Student: A glutamate in one of the target's helices meets the binder through both its backbone and its charged side chain. The target is Pseudomonas DNA polymerase III subunit delta', paired with an 88-residue minibinder.

Target sequence: MTEAYPWQESLWQQLAGRAQHAHAYLLHGPVGIGKRALAERLMASLLCQRPVNLEACGECKSCLLLKAGSHPDNYLLEPEEADKAIKVDQVRDLVSFVVQTAQLGGRKVVLIEPVEAMNINAANALLKSLEEPSGDTVLLLVSHQSSRLLPTIRSRCVQQACPLPSEALSLQWLAQALPECSEDE

Starting binder: GFLFELTFSKKLTKKKAAFKAIKKVVKKFKKQNPGVKQFIGAKPIKPPKFLNGKKILLQLELVFLNKDGSTKIITVYIAKNSVEVYAN

Structure prediction before any mutation:
Amino acid sequence: MTEAYPWQESLWQQLAGRAQHAHAYLLHGPVGIGKRALAERLMASLLCQRPVNLEACGECKSCLLLKAGSHPDNYLLEPEEADKAIKVDQVRDLVSFVVQTAQLGGRKVVLIEPVEAMNINAANALLKSLEEPSGDTVLLLVSHQSSRLLPTIRSRCVQQACPLPSEALSLQWLAQALPECSEDE
Amino acid sequence: GFLFELTFSKKLTKKKAAFKAIKKVVKKFKKQNPGVKQFIGAKPIKPPKFLNGKKILLQLELVFLNKDGSTKIITVYIAKNSVEVYAN
């Protein structure tokens, strides 16, 4: 599925178009509605040196580094194995990243998905970064089950419920996004 | 585990035919599972070459929202003339 999630466009414009970004956003909703894609789109825009109509330009040094997977001011935190916990050591590394000065002189962006995969020790380690915000860091927390997240973490984020598509819209999107099937491939 | 299979006289090699088959899966799964509120999304997965002796053209996870707010995921394997559906 390579297309944008059209039901998220209004939320995208509200988030990307903010004059001042919050230190942390919590994007929540059920799995499968494009929250990760929205977060990645926002991350690219926030890191871009020269956004065009809120979008990452795709051509500046920051965009090229992000495409190559080597942007120094980008940090992705996810379980090392699918459906496993995010461990405290992973969060300690993230905390070290957050306190450092941005290497390209702009923003740093952290993406955590799914944030409820943190065990209690990892979640407590993250709280320090949420309580002492850096002016150049934006945390993007993605949750599929925000009720499992510590209330103290939720209260320190700008919480954004990601819109659900209607069933009709989900089916329409699927019809357009399906790959072509081939017997020989 | 295995939930059900649907068979088709027309080949599912084209996008339009595959989509129609998936719509039938969604409808049948909802009928069999009254706790399900709606279909909300799908994720393609790289399929195995074969399943149960049939060449697999496409593998999808279909995501449903339950009335209680939880999600349910089923796996769909599309072969030339059939679709096999499994609970995760």

Tutor: Every structure and outcome here is predicted, with no binding measurements involved. Mutations are always in the binder, and the residues they touch are the target's.

Student: What about lysine 15 to tryptophan with isoleucine 40 to valine? The helical lysine hydrogen-bonds to the backbone of Ala175, Gln176 and Leu178; the isoleucine, in strand 2, touches Pro30, Ile33 and Ser170.

Tutor: This candidate is computed to be unfavorable. No reliable binding mode emerges, so neither mutation can be singled out.

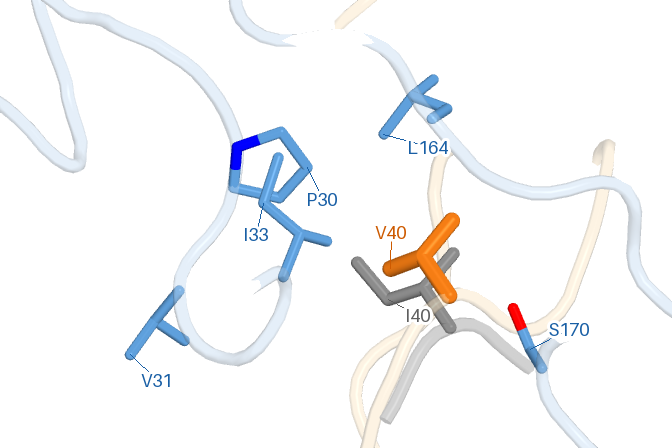
Isoleucine 40 to valine near Pro30, Ile33 and Ser170, with the old side chain gray, the new orange and target residues blue. Dashes in these pictures mark polar contacts in a single prediction; some don't hold up in repeat predictions, and the text doesn't count them.

Student: And lysine 15 to isoleucine with leucine 57 to asparagine? That strand 3 leucine rests on Cys181.

Tutor: The pair is computed to be unfavorable, and the binder's placement becomes uncertain. Losing the lysine's hydrogen bonds may contribute.

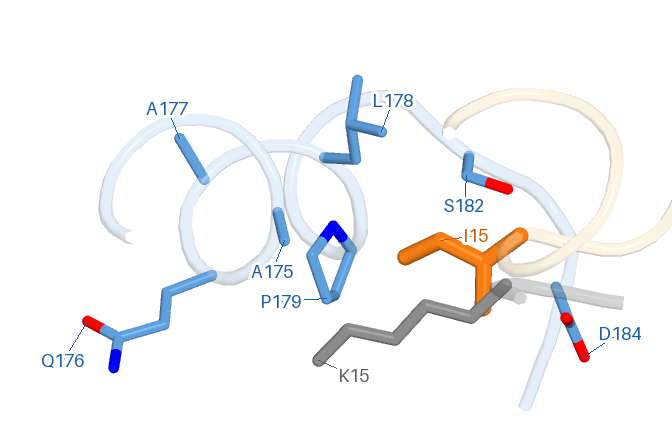
Lysine 15 to isoleucine near Ala175, Gln176 and Leu178.

Student: Phenylalanine 19 to alanine with phenylalanine 39 to tryptophan? Both rings, from the helix and strand 2 respectively, touch Leu171.

Tutor: Computed to be unfavorable, without a dependable pose. Shrinking one side chain might leave a cavity, while enlarging the other might crowd the target's helix.

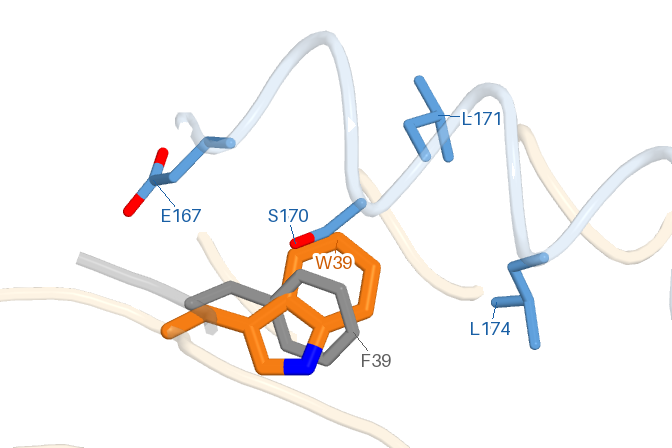
Phenylalanine 39 to tryptophan near Glu167, Leu171 and Leu174.

Student: What about isoleucine 40 to leucine, against Pro30 and Ile33, with proline 44 to aspartate, further along the strand and without lasting contact?

Tutor: That is computed to be favorable and becomes the best design so far. Binder Leu40 adds Pro165 to its partners, perhaps fitting better, while Asp44 stays free. Neither mutation is isolated.

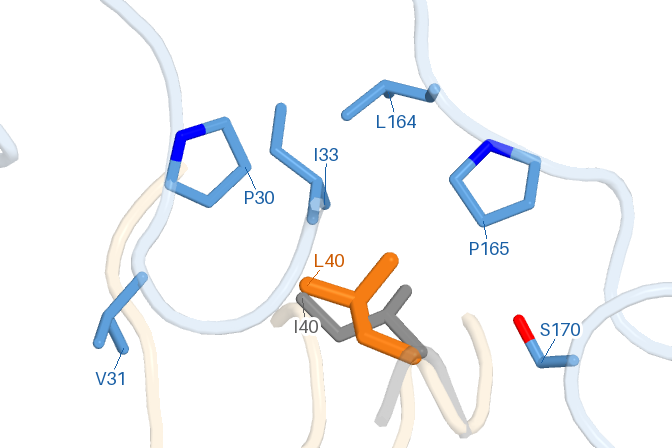
Isoleucine 40 to leucine near Pro30, Ile33 and Pro165.

Student: Lysine 14 to arginine, lysine 15 to methionine and phenylalanine 19 to tryptophan? The first grazes Cys181 and Glu183, the second now also pairs with Glu180, and the ring lies against Leu171, Leu174 and Leu178.

Tutor: Together they are computed to be strongly unfavorable, leaving no trustworthy structure to explain why.

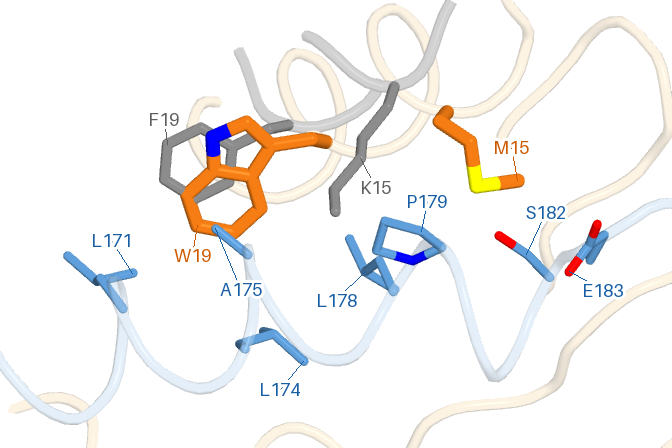
Phenylalanine 19 to tryptophan and lysine 15 to methionine near Leu171, Ala175 and Leu178.

Student: Lysine 15 to valine with leucine 58 to valine, where strand 3 meets Pro179?

Tutor: This is computed to be unfavorable. Binder Val58 keeps Pro179, but Val15 only leans on Leu178 and Glu180. The missing hydrogen bonds and salt bridge are a plausible cost.

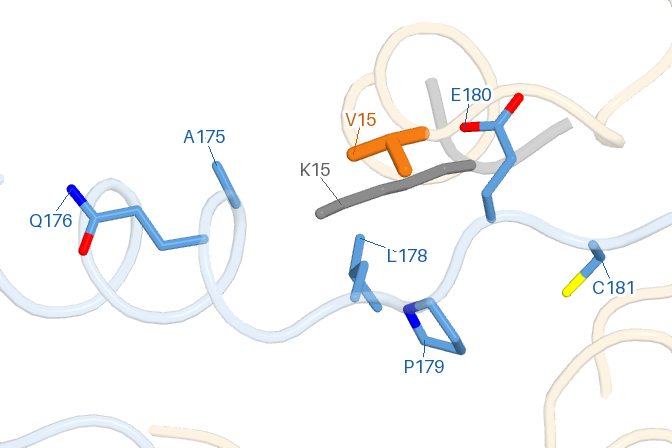
Lysine 15 to valine near Gln176, Leu178 and Glu180.

Student: Take those neighboring lysines again: lysine 14 to asparagine and lysine 15 to isoleucine?

Tutor: The effect is computed to be strongly unfavorable, with no clear placement. One possible reason is that isoleucine's side chain cannot donate hydrogen bonds.

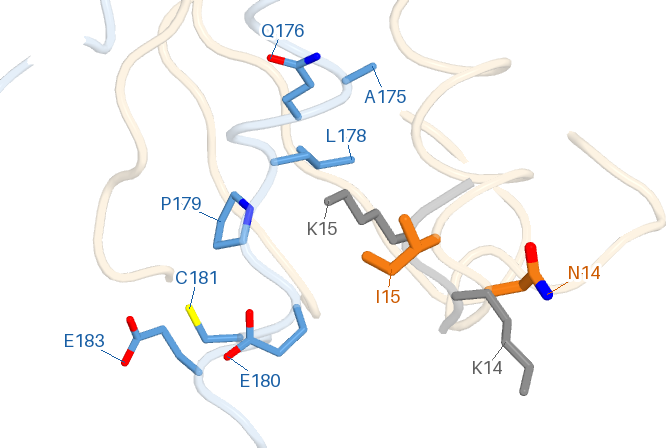
Lysine 15 to isoleucine and lysine 14 to asparagine near Gln176, Glu180 and Glu183.

Student: Phenylalanine 19 to tyrosine, among the target's leucines, with leucine 40 to lysine, on Pro30, Ile33 and Pro165?

Tutor: It is computed to be strongly unfavorable, and the pose is unresolved. Both mutations bring polar groups into greasy surroundings, which is probably costly.

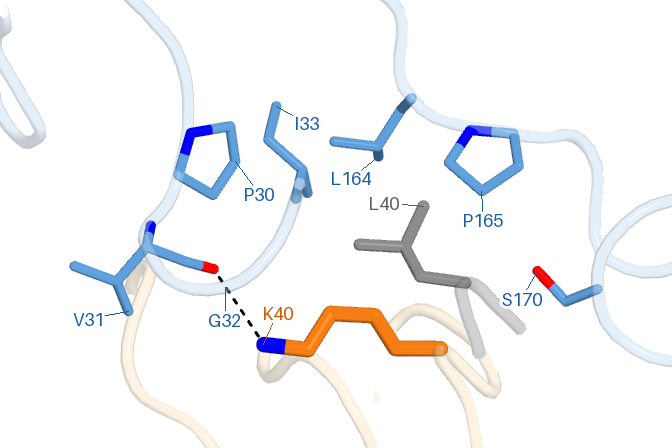
Leucine 40 to lysine near Pro30, Ile33 and Pro165.

Student: Lysine 30 to histidine and glutamine 38 to asparagine? The lysine forms a salt bridge with Glu167; the glutamine hydrogen-bonds to Pro165's backbone.

Tutor: That is computed to be neutral and is not kept. Binder His30 hydrogen-bonds to Glu167, possibly offsetting the bond that the shorter Asn38 loses.

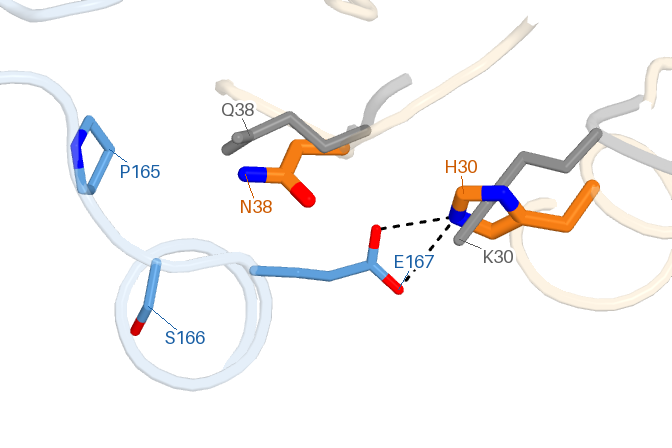
Glutamine 38 to asparagine and lysine 30 to histidine near Pro165 and Glu167.

Student: How about lysine 15 to leucine with leucine 57 to isoleucine, which now just brushes Glu185?

Tutor: The combination is computed to be unfavorable. Binder Ile57 reaches Cys181, but Leu15 retains only Leu178, again suggesting that packing cannot replace the lysine's polar contacts.

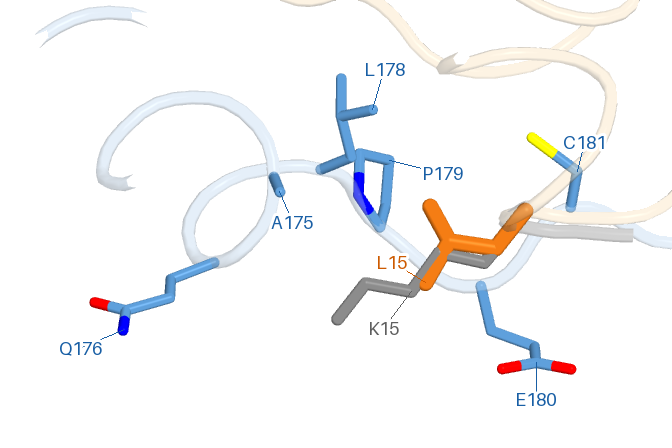
Lysine 15 to leucine near Gln176, Leu178 and Glu180.

Student: Phenylalanine 39 to tryptophan, on the target's helix, with threonine 71 to isoleucine and isoleucine 73 to methionine in strand 4? The threonine touches Pro30 and Val31; position 73 has no regular partner.

Tutor: These are computed to be strongly unfavorable, with no credible pose. Both candidates carrying binder Trp39 suffer, hinting at excess bulk, though neither isolates it.

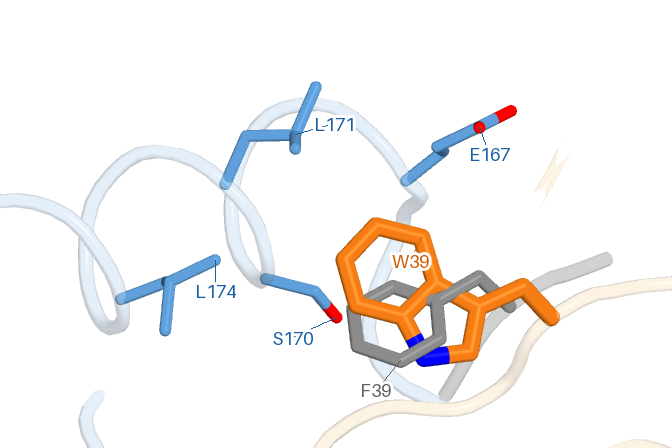
Phenylalanine 39 to tryptophan near Ser170, Leu171 and Leu174.

Student: Leucine 40 to isoleucine, beside Pro165, with glutamate 61 to lysine, which lacks steady contact?

Tutor: The change is computed to be neutral, so the best design so far stands. Binder Ile40 loses Pro165 and Lys61 gains nothing, so that proline contact may matter little.

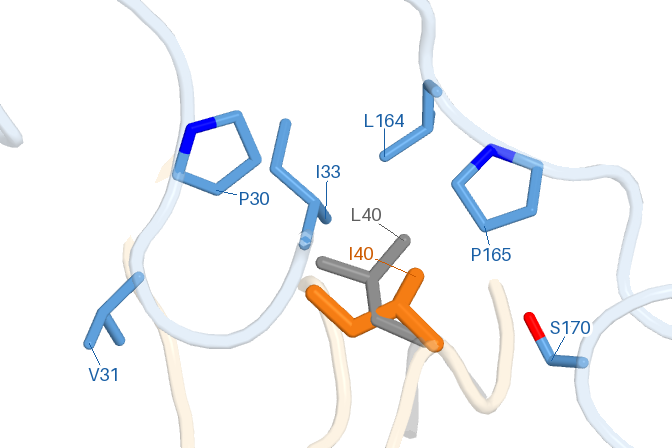
Leucine 40 to isoleucine near Pro30, Ile33 and Pro165.

Student: Phenylalanine 2 to leucine, glutamine 38 to glutamate and phenylalanine 50 to serine? Only the glutamine holds the target, at Pro165.

Tutor: This candidate is computed to be unfavorable, its placement doubtful. The new glutamate might repel the target's Glu167, or losing the rings might disturb the binder's fold.

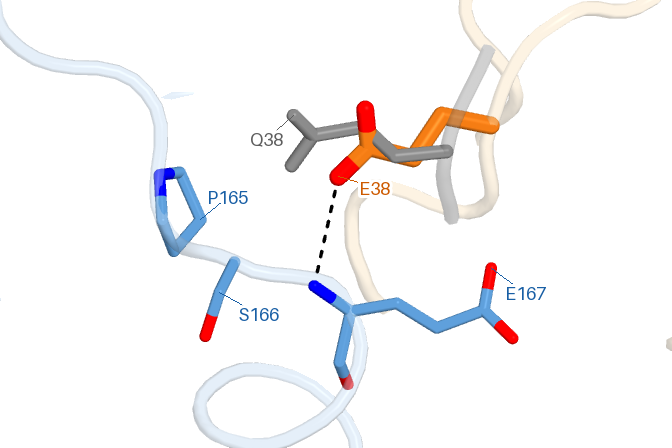
Glutamine 38 to glutamate near Pro165 and Glu167.

Student: Glycine 41 to arginine and alanine 42 to methionine, in strand 2? The glycine skims Ser170, the alanine Trp173 and Leu174.

Tutor: They are computed to be neutral and are dropped. Binder Arg41 bonds to Gly32's backbone and Met42 meets Leu174 and Ala177, but packing on Pro30 disappears, perhaps cancelling the gain.

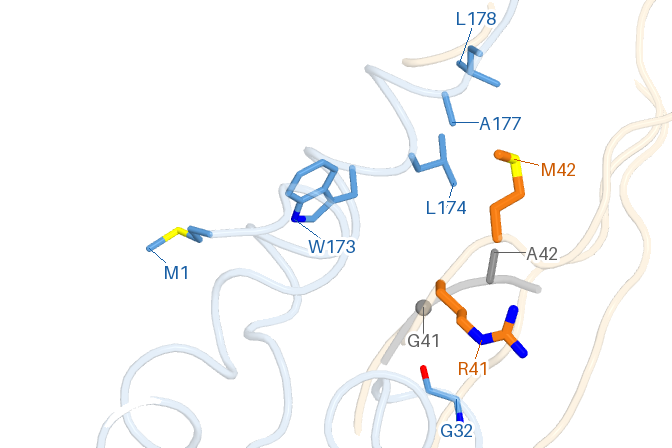
Alanine 42 to methionine and glycine 41 to arginine near Gly32, Leu174 and Ala177.

Student: Isoleucine 45 to methionine, leucine 58 to phenylalanine and leucine 60 to methionine? The first two touch Pro179; the third grazes Leu174 and Leu178.

Tutor: Computed to be neutral, so none carries forward. Packing around those target leucines grows while binder Lys15 loses some hydrogen bonds, possibly an even trade.

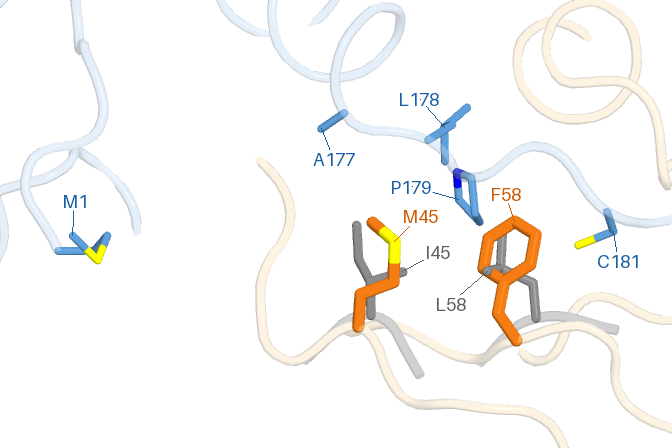
Isoleucine 45 to methionine and leucine 58 to phenylalanine near Leu178 and Pro179.

Student: Valine 26 to isoleucine, phenylalanine 29 to tyrosine and glycine 41 to leucine? The two helix residues have no lasting partners, and the glycine hardly reaches Ser170.

Tutor: This set is computed to be strongly favorable and becomes the best design so far. Binder Leu41 nestles against Tyr5, Trp7 and Ile33, while Leu40 trades Pro30 and Ile33 for Leu164. In the binder's helix, Ile26 brushes Leu171 and Tyr29 stays free. Covering the aromatic patch is the likeliest explanation, though the three mutations are never separated.

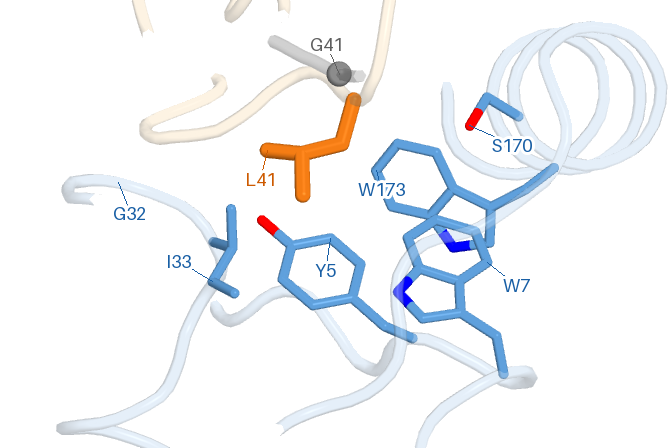
Glycine 41 to leucine near Tyr5, Trp7 and Ile33.

Student: Leucine 40 to isoleucine, now on Leu164 and Pro165, with aspartate 44 to proline, still without a partner?

Tutor: Restoring both starting residues is computed to be favorable, giving a new best design so far. Binder Ile40 keeps the same partners, Pro44 meets Met1, and Lys11 gains a salt bridge with Glu183. The preference here apparently depends on the surrounding residues.

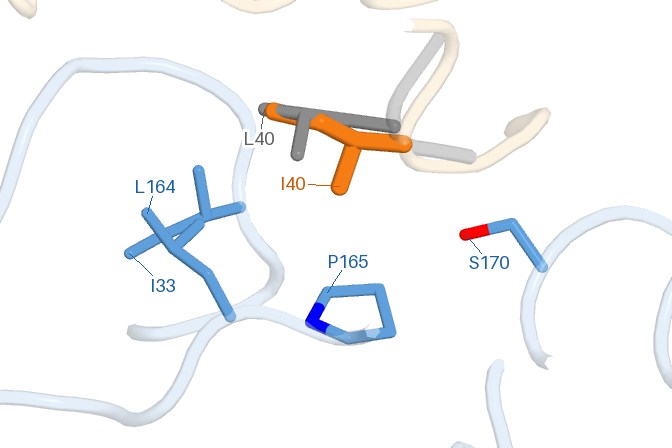
Leucine 40 to isoleucine near Leu164, Pro165 and Ser170.

Student: Isoleucine 22 to leucine, glutamine 38 to valine and leucine 58 to aspartate? The helical isoleucine touches Leu174 and Leu178, the glutamine Pro165 and Glu167, and the leucine Pro179.

Tutor: That is computed to be strongly unfavorable, and the binder shifts. Its Leu22 loses Leu178, Val38 loses the Pro165 hydrogen bond, and Asp58 leaves Pro179, probably because a charge suits that nonpolar ring poorly.

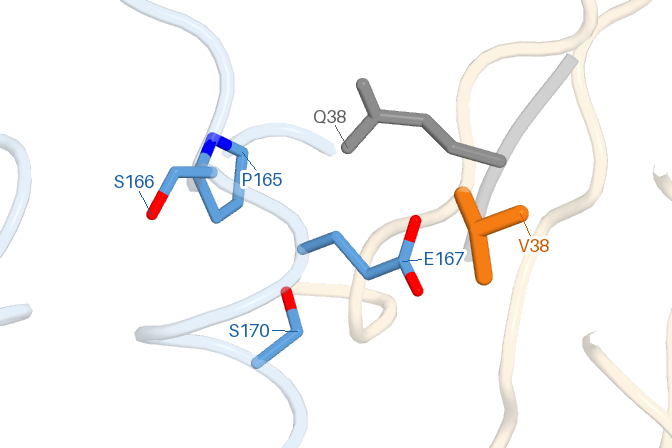
Glutamine 38 to valine near Pro165 and Glu167.

Student: Which design is best overall?

Tutor: It carries valine 26 to isoleucine, phenylalanine 29 to tyrosine and glycine 41 to leucine. Relative to the start it is computed to be strongly favorable, with a confidently predicted interface.

Final binder: GFLFELTFSKKLTKKKAAFKAIKKVIKKYKKQNPGVKQFILAKPIKPPKFLNGKKILLQLELVFLNKDGSTKIITVYIAKNSVEVYAN

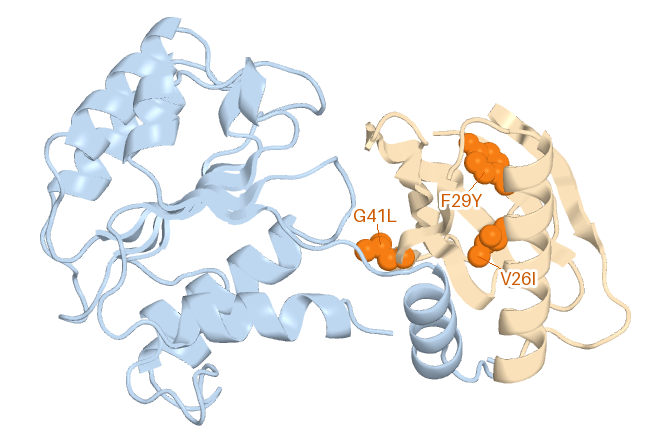
The final complex, target pale blue and binder pale orange, with side chains that differ from the start as orange spheres.

Student: So what does this target want?

Tutor: The predictions favor a binder strand with Phe39 against Leu171 and Leu174, isoleucine or leucine at 40 beside Pro165, and Leu41 on Tyr5, Trp7 and Ile33. They also favor the binder's nonpolar Phe19, Ile22 and Leu58 along the target's stretch from Leu171 to Pro179, and its Lys15 and Gln38 as hydrogen-bond donors to the target's backbone. Mutations come in groups, so individual roles are inferred, but the predictions argue against hydrophobic replacements at binder position 15, larger rings at 19 or 39, and charges at 38, 40 or 58.